The target is peptide deformylase from Candidatus Shapirobacteria: MFFSKMIKLAMRSEIVMFPNKILRAKTKRIERVDEKLLEEIRKLKKILEESENGAGLAATQIGISKSFLGIKDKGEVKILINPIMEASFGEKVYPKIISEGGGESDFLEGCLSFPDLYGTVKRFLKIKVSWEEVKNKKLETRHETLEGFEAIVWQHEEDHLRGVLFVDHIKEEGGKFYYWKDKEKIKVDVNEILVKEK

The starting binder is a nanobody: QVQLVESGGGLVQAGGSLRLSCAASGSSFRVDLMGWYRQAPGKQREVVATSSSGGPPDYADSVKGRFTISRDNDKNTVDLQMNNLKPEDTADYYCRAVFKYHNFAMVEYWGQGTQVTVSS

This is the structural model for those sequences.
Amino acid sequence: MFFSKMIKLAMRSEIVMFPNKILRAKTKRIERVDEKLLEEIRKLKKILEESENGAGLAATQIGISKSFLGIKDKGEVKILINPIMEASFGEKVYPKIISEGGGESDFLEGCLSFPDLYGTVKRFLKIKVSWEEVKNKKLETRHETLEGFEAIVWQHEEDHLRGVLFVDHIKEEGGKFYYWKDKEKIKVDVNEILVKEK
Amino acid sequence: QVQLVESGGGLVQAGGSLRLSCAASGSSFRVDLMGWYRQAPGKQREVVATSSSGGPPDYADSVKGRFTISRDNDKNTVDLQMNNLKPEDTADYYCRAVFKYHNFAMVEYWGQGTQVTVSS
């Protein structure tokens, strides 16, 4: 099982896996648009587009130490350059899923760089953000207020650009952490994963 | 907003059959796993049958050969055909749907349950 899964990831994935040190890089702000940046953006966009259900991807997850990320919405990938959180609303909370029948379950956050691992992370459910987009080979600023799932994805991907990983939050906050195996979630101590980082 | 709607429970004589149905509505995500679980009075919830989007179904040993799970990936529905029912099958039956957003998020939903009573 482990052997088959690891071969599959290695053969298909251009995504950097923990504990690769690039995931800890603090990215540099992008000052101008050049052909190398455009190529790197196309690469990230293609990888995320080809991900069956991927929600987002940061540049460091494909080995690029630059300040940009992609978010997938309704099948389309939006590229956010130099993302900034301008404001947050309320307190960070563990997101919950509440069904109409009154059932409540945890929102379990995962990451493409940590296959089959999921956990609870406190996030703001509403944020105001800005970023830059490439228009006519120049950078143009955009602003948006994000809520719910979009807010969670944005915070997750922006953390990557500062070398912050979701497992860091789980350790600091004492959150729940699971490995998905054989259609069930199995409780895992997050420190067992973090110890692999040298 | 995802909602699971179960139907098909009821009272049946031993040896009889019932078909449970569950639909997951309101999701733009493809459902990775749907399944049926049950909880008898005074017991813990246990798996009955599961169907993932890309693999063969799994069954608890106690229901193999008697129950058949079937799934429609386009409609996000899962049915459980229960044949040759025994009093031991008496329980509340719950539908479960798991949505995995490519290692970014795992979200699971449970239905409210449908009661199956098998009389001898």

The site includes target loops around N53–A55 and F107–G110, a helical surface bearing F149, I152, V153 and H156, and a stretch containing W180, K183 and K185. Numbering is sequential along each chain and follows no antibody scheme. All structures and changes in binding are computational predictions, not experimental observations. The starting nanobody, which cannot be placed reliably on the target, is the first incumbent, meaning the best design so far.

## Design 1: H102Y/N103L

H102Y/N103L leaves computed binding about level. In CDR3, Y102 rests against target N53 and G54, while L103 only grazes target L112 and its neighbours. These contacts bring no clear advantage, and neither mutation is kept.

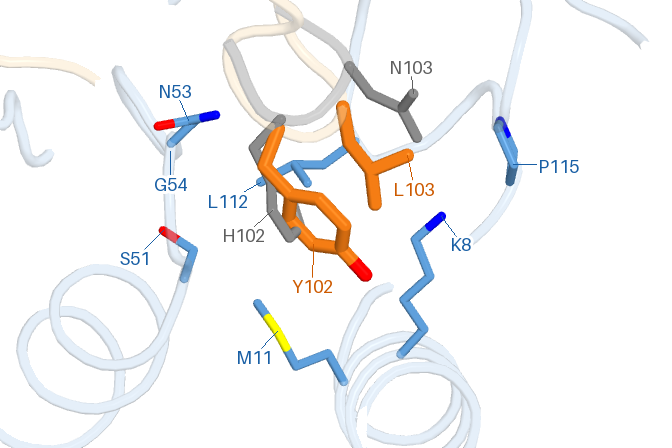
H102Y/N103L near target N53, G54 and L112, with old side chains gray, new ones orange and target residues blue. Each close-up shows one of several predicted models, with close polar atoms joined by dashes; the text goes by what most predictions agree on, which may be fewer bonds.

## Design 2: R96T/A105Y/E108Y

R96T/A105Y/E108Y underperforms the incumbent in silico. It removes two charges from CDR3 and adds two large rings, but neither design has a reliable pose, so contacts cannot explain the decline.

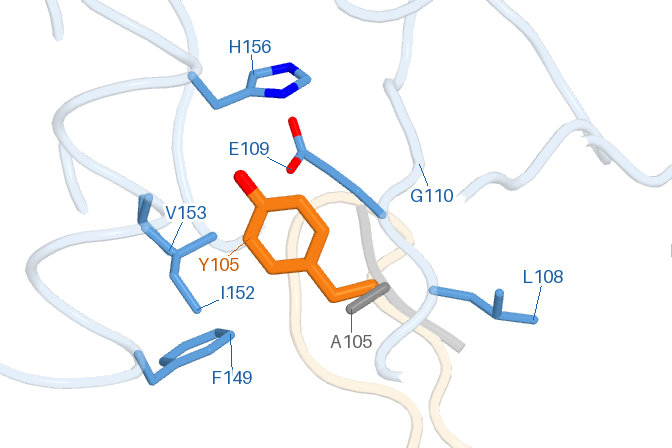
A105Y with target L108, E109, G110 and H156.

## Design 3: N103D/E108D

With N103D/E108D, computed binding goes up, and both mutations carry forward. Binder D103 makes a backbone-to-backbone hydrogen bond with target N53 and lies against target L112. Binder D108 forms a salt bridge with target K185. The shorter acid at 108 may position its charge better, although the two contributions cannot be separated.

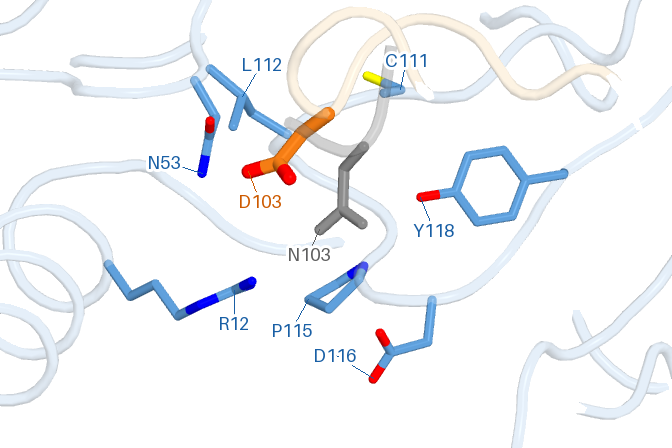
N103D with target N53, L112 and Y118.

## Design 4: D32Y

D32Y is predicted to bind far better and becomes the incumbent. In CDR1, the aspartate has no persistent partner, whereas the tyrosine lies against target W180. An aromatic ring probably suits this indole better than a charge does. The gain comes even though binder H102, D103 and F104 lose packing against target N53, L112 and F149, respectively.

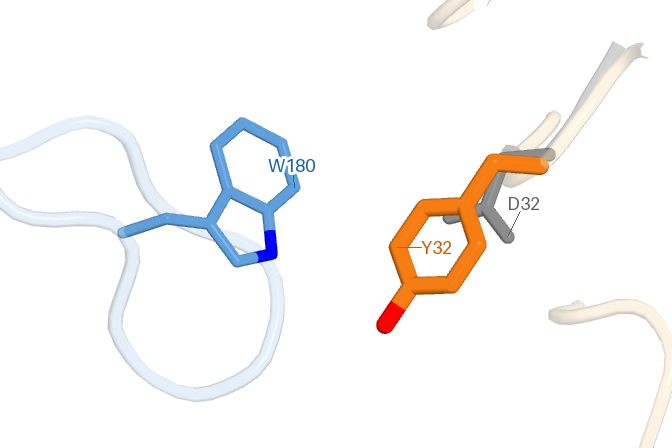
D32Y with target W180.

## Design 5: G55E/A105G

G55E/A105G outperforms the incumbent in silico and replaces it. In CDR2, E55 brushes target K183, where glycine had no lasting contact. In CDR3, A105 packed against target F107, while G105 skims target F107–G110 and Y118. Binder M106 gains packing with target L108, and binder D108 loses a backbone hydrogen bond to target S105. Glycine may let CDR3 settle along the target loop, but its effect is not isolated.

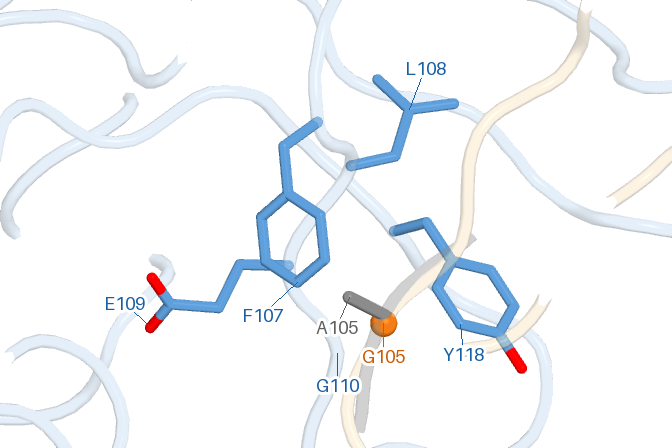
A105G with target F107–G110 and Y118.

## Design 6: V98P/D108I

Computed binding goes down sharply with V98P/D108I, and the incumbent stays. Binder V98 had packed against target W180, and D108 had paired with target K185; now no dependable pose remains. Proline may distort the base of CDR3, and isoleucine cannot form a salt bridge, so either could be responsible.

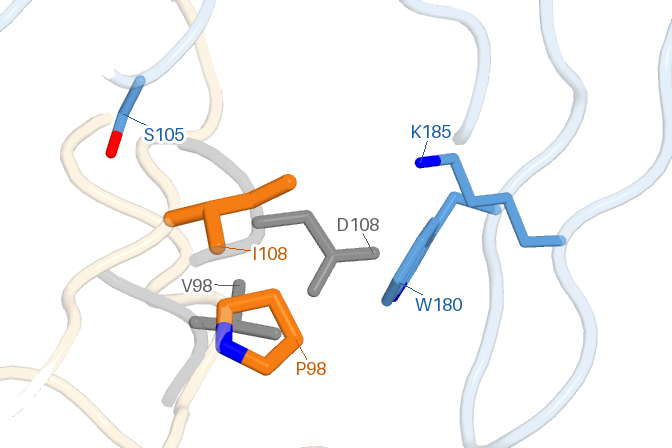
V98P/D108I with target S105, W180 and K185.

## Design 7: T50D/D103Y/G105S

T50D/D103Y/G105S is predicted to bind far worse and is discarded. In the incumbent, T50 hydrogen-bonds to target K183, D103 to target N53, and G105 passes close to target F107–G110. The mutant cannot be placed with confidence. Added bulk in CDR3 is a plausible cause, as is the new charge in CDR2.

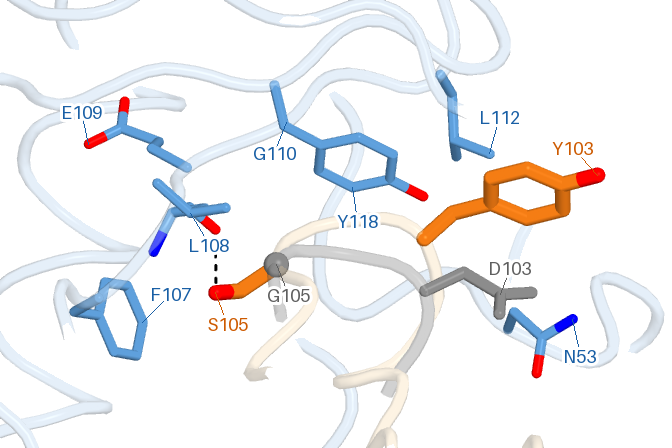
D103Y/G105S with target N53, F107–G110 and L112.

## Design 8: R30Y

R30Y makes little difference to predicted binding and is not retained. Both arginine and tyrosine at this CDR1 position hydrogen-bond to target N53 and lean against it, which suggests that the positive charge is dispensable.

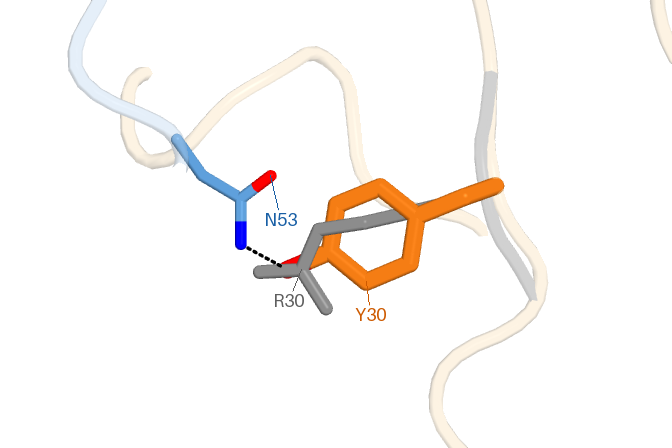
R30Y with target N53.

## Design 9: H102K

H102K roughly matches the incumbent in silico and does not replace it. Histidine contacts target A55. Lysine also reaches target G54, hydrogen-bonds to the backbone of target K72 and forms a salt bridge with target D73. Binder D103 and D108 gain contacts too. These additions yield no clear benefit, perhaps because ordering and desolvating a lysine offsets them.

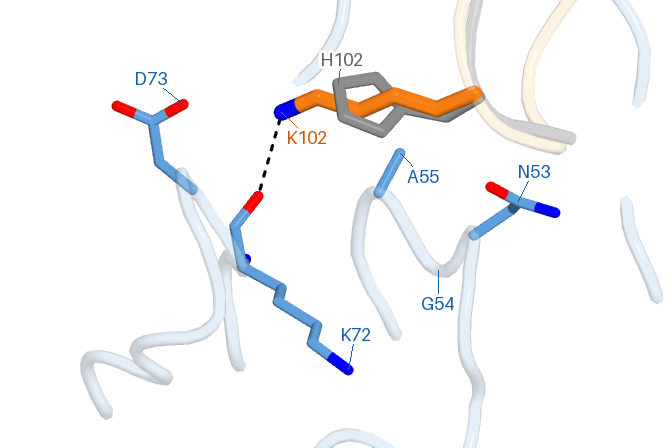
H102K with target G54, A55, K72 and D73.

## Design 10: L33S/F104W

L33S/F104W underperforms badly in silico and is dropped. The incumbent's L33 lies against target W180 and K183. Its F104 nestles among target F107, E109, I152, V153 and H156, with a backbone hydrogen bond to target G110. The mutant has no reliable pose. Tryptophan may overfill that pocket, serine may give up useful nonpolar contact, or both.

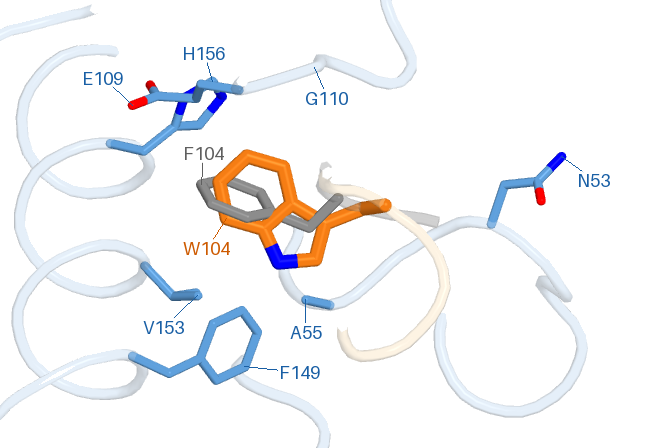
F104W with target E109, G110, V153 and H156.

## Design 11: E55L/D103T/D108E

With E55L/D103T/D108E, computed binding falls steeply, so the incumbent stands. The pose becomes uncertain, where previously E55 grazed target K183, D103 bonded to target N53 and D108 paired with target K185. Branched threonine may disturb the backbone at 103, and glutamate keeps the charge at 108 but alters its reach. No single mutation can be blamed.

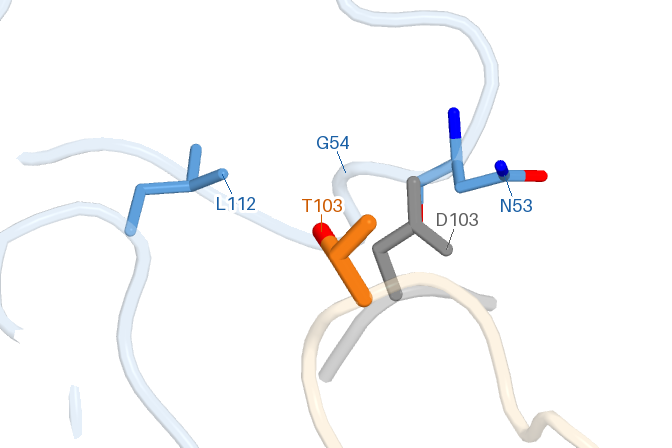
D103T with target N53, G54 and L112.

## Design 12: S52T/K100R/Y101F

S52T/K100R/Y101F is predicted to bind much worse and is set aside. Binder position 52 still only brushes target K183, R100 turns a glancing contact with target Y118 into a hydrogen bond, and F101 keeps the tyrosine's packing against target F107 and F149. These local contacts do not explain the loss.

Shifts elsewhere may matter more. Binder F29 leaves those same two target rings and R30 loses packing with target N53, while binder F104 and Q112 pick up target F149 and G101, respectively.

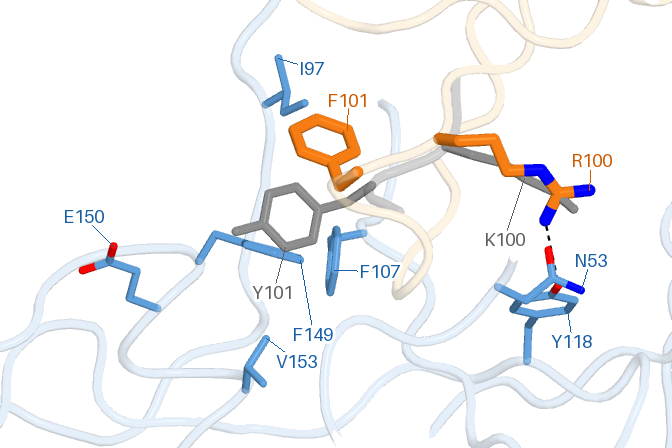
K100R/Y101F with target F107, Y118 and F149.

## Design 13: S28E/K100L/H102K

Computed binding rises with S28E/K100L/H102K, which becomes the incumbent. E28 lies against target F149, where serine had no stable partner, and L100 gives up the lysine's faint contact with target Y118. K102 keeps contact with target A55 and adds target G54 and the K72 backbone. Binder D103 also engages target G54 and A55, although F29 loses target F107. Because H102K alone is about neutral, the gain probably depends on S28E, K100L or an interplay among the three.

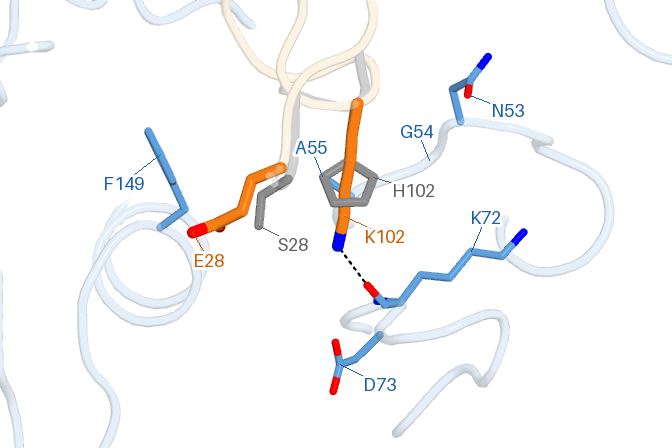
S28E/H102K with target G54, A55, K72 and F149.

## Design 14: G105N

G105N sends computed binding far down and is rejected. Glycine fits closely along target F107–G110 and Y118, whereas asparagine leaves no trustworthy pose. This single mutation suggests that the position has little room or favors a backbone shape most accessible to glycine. That reading fits the earlier designs, in which alanine allows a pose but tyrosine and serine accompany losses.

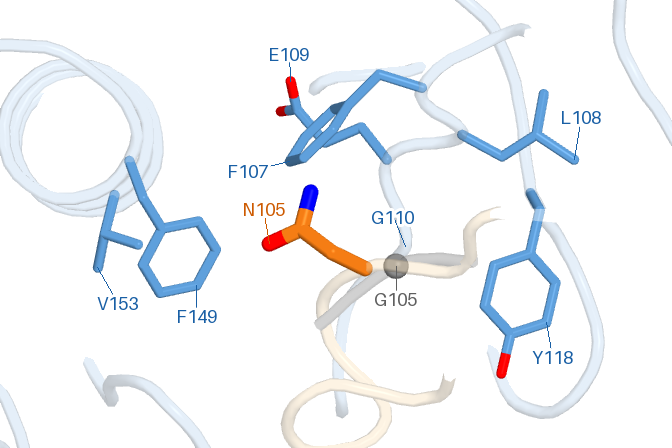
G105N with target F107–G110 and Y118.

## Design 15: F29G

F29G greatly underperforms the incumbent in silico and is not kept. The phenylalanine packs against target F149, while glycine makes no lasting contact. Binder K102 and D103 lose hydrogen bonds to the backbones of target K72 and A55, and new contacts from binder K102, F104 and D108 do not compensate. The ring probably both covers a nonpolar patch and helps organize CDR1.

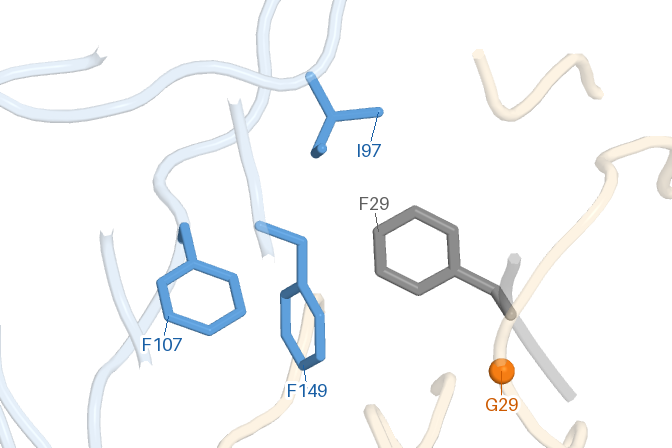
F29G with target I97, F107 and F149.

## The final design and what the target favors

Design 13 is the best overall and is predicted to bind far better than the start, with a confidently modelled interface. It carries S28E/D32Y/G55E/K100L/H102K/N103D/A105G/E108D.

Its sequence is: QVQLVESGGGLVQAGGSLRLSCAASGSEFRVYLMGWYRQAPGKQREVVATSSSGEPPDYADSVKGRFTISRDNDKNTVDLQMNNLKPEDTADYYCRAVFLYKDFGMVDYWGQGTQVTVSS

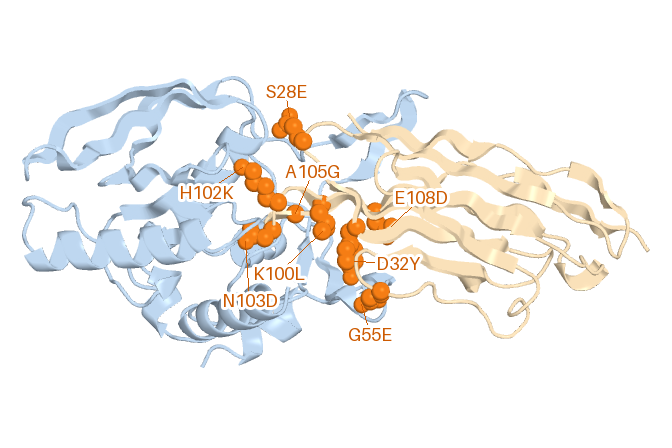
The final complex, with the target pale blue, the binder pale orange and side chains that differ from the start as orange spheres.

Single mutations give the clearest guidance. The predictions favor a binder with phenylalanine at 29 against target F149, glycine at 105 beside target F107–G110, and tyrosine over aspartate at 32, although the Y32 contact with target W180 is not evident in the final model. Binder position 30 accepts arginine or tyrosine, and 102 accepts histidine or lysine.

Combined mutations and the final contacts support the rest less directly. The models favor binder F104 in the largely nonpolar pocket, Y101 against target F107 and F149, and aliphatic L33 and V98 against target W180. Around these sit polar partners: binder D103 with target N53 and A55, T50 and D58 with target K183, R96 with target E184, and D108 with target K185.

The predictions argue against adding bulk at binder position 105 or stripping the side chain from 29. More tentatively, they disfavor enlarging F104, disrupting L33 or V98, and replacing either short acid at 103 or 108.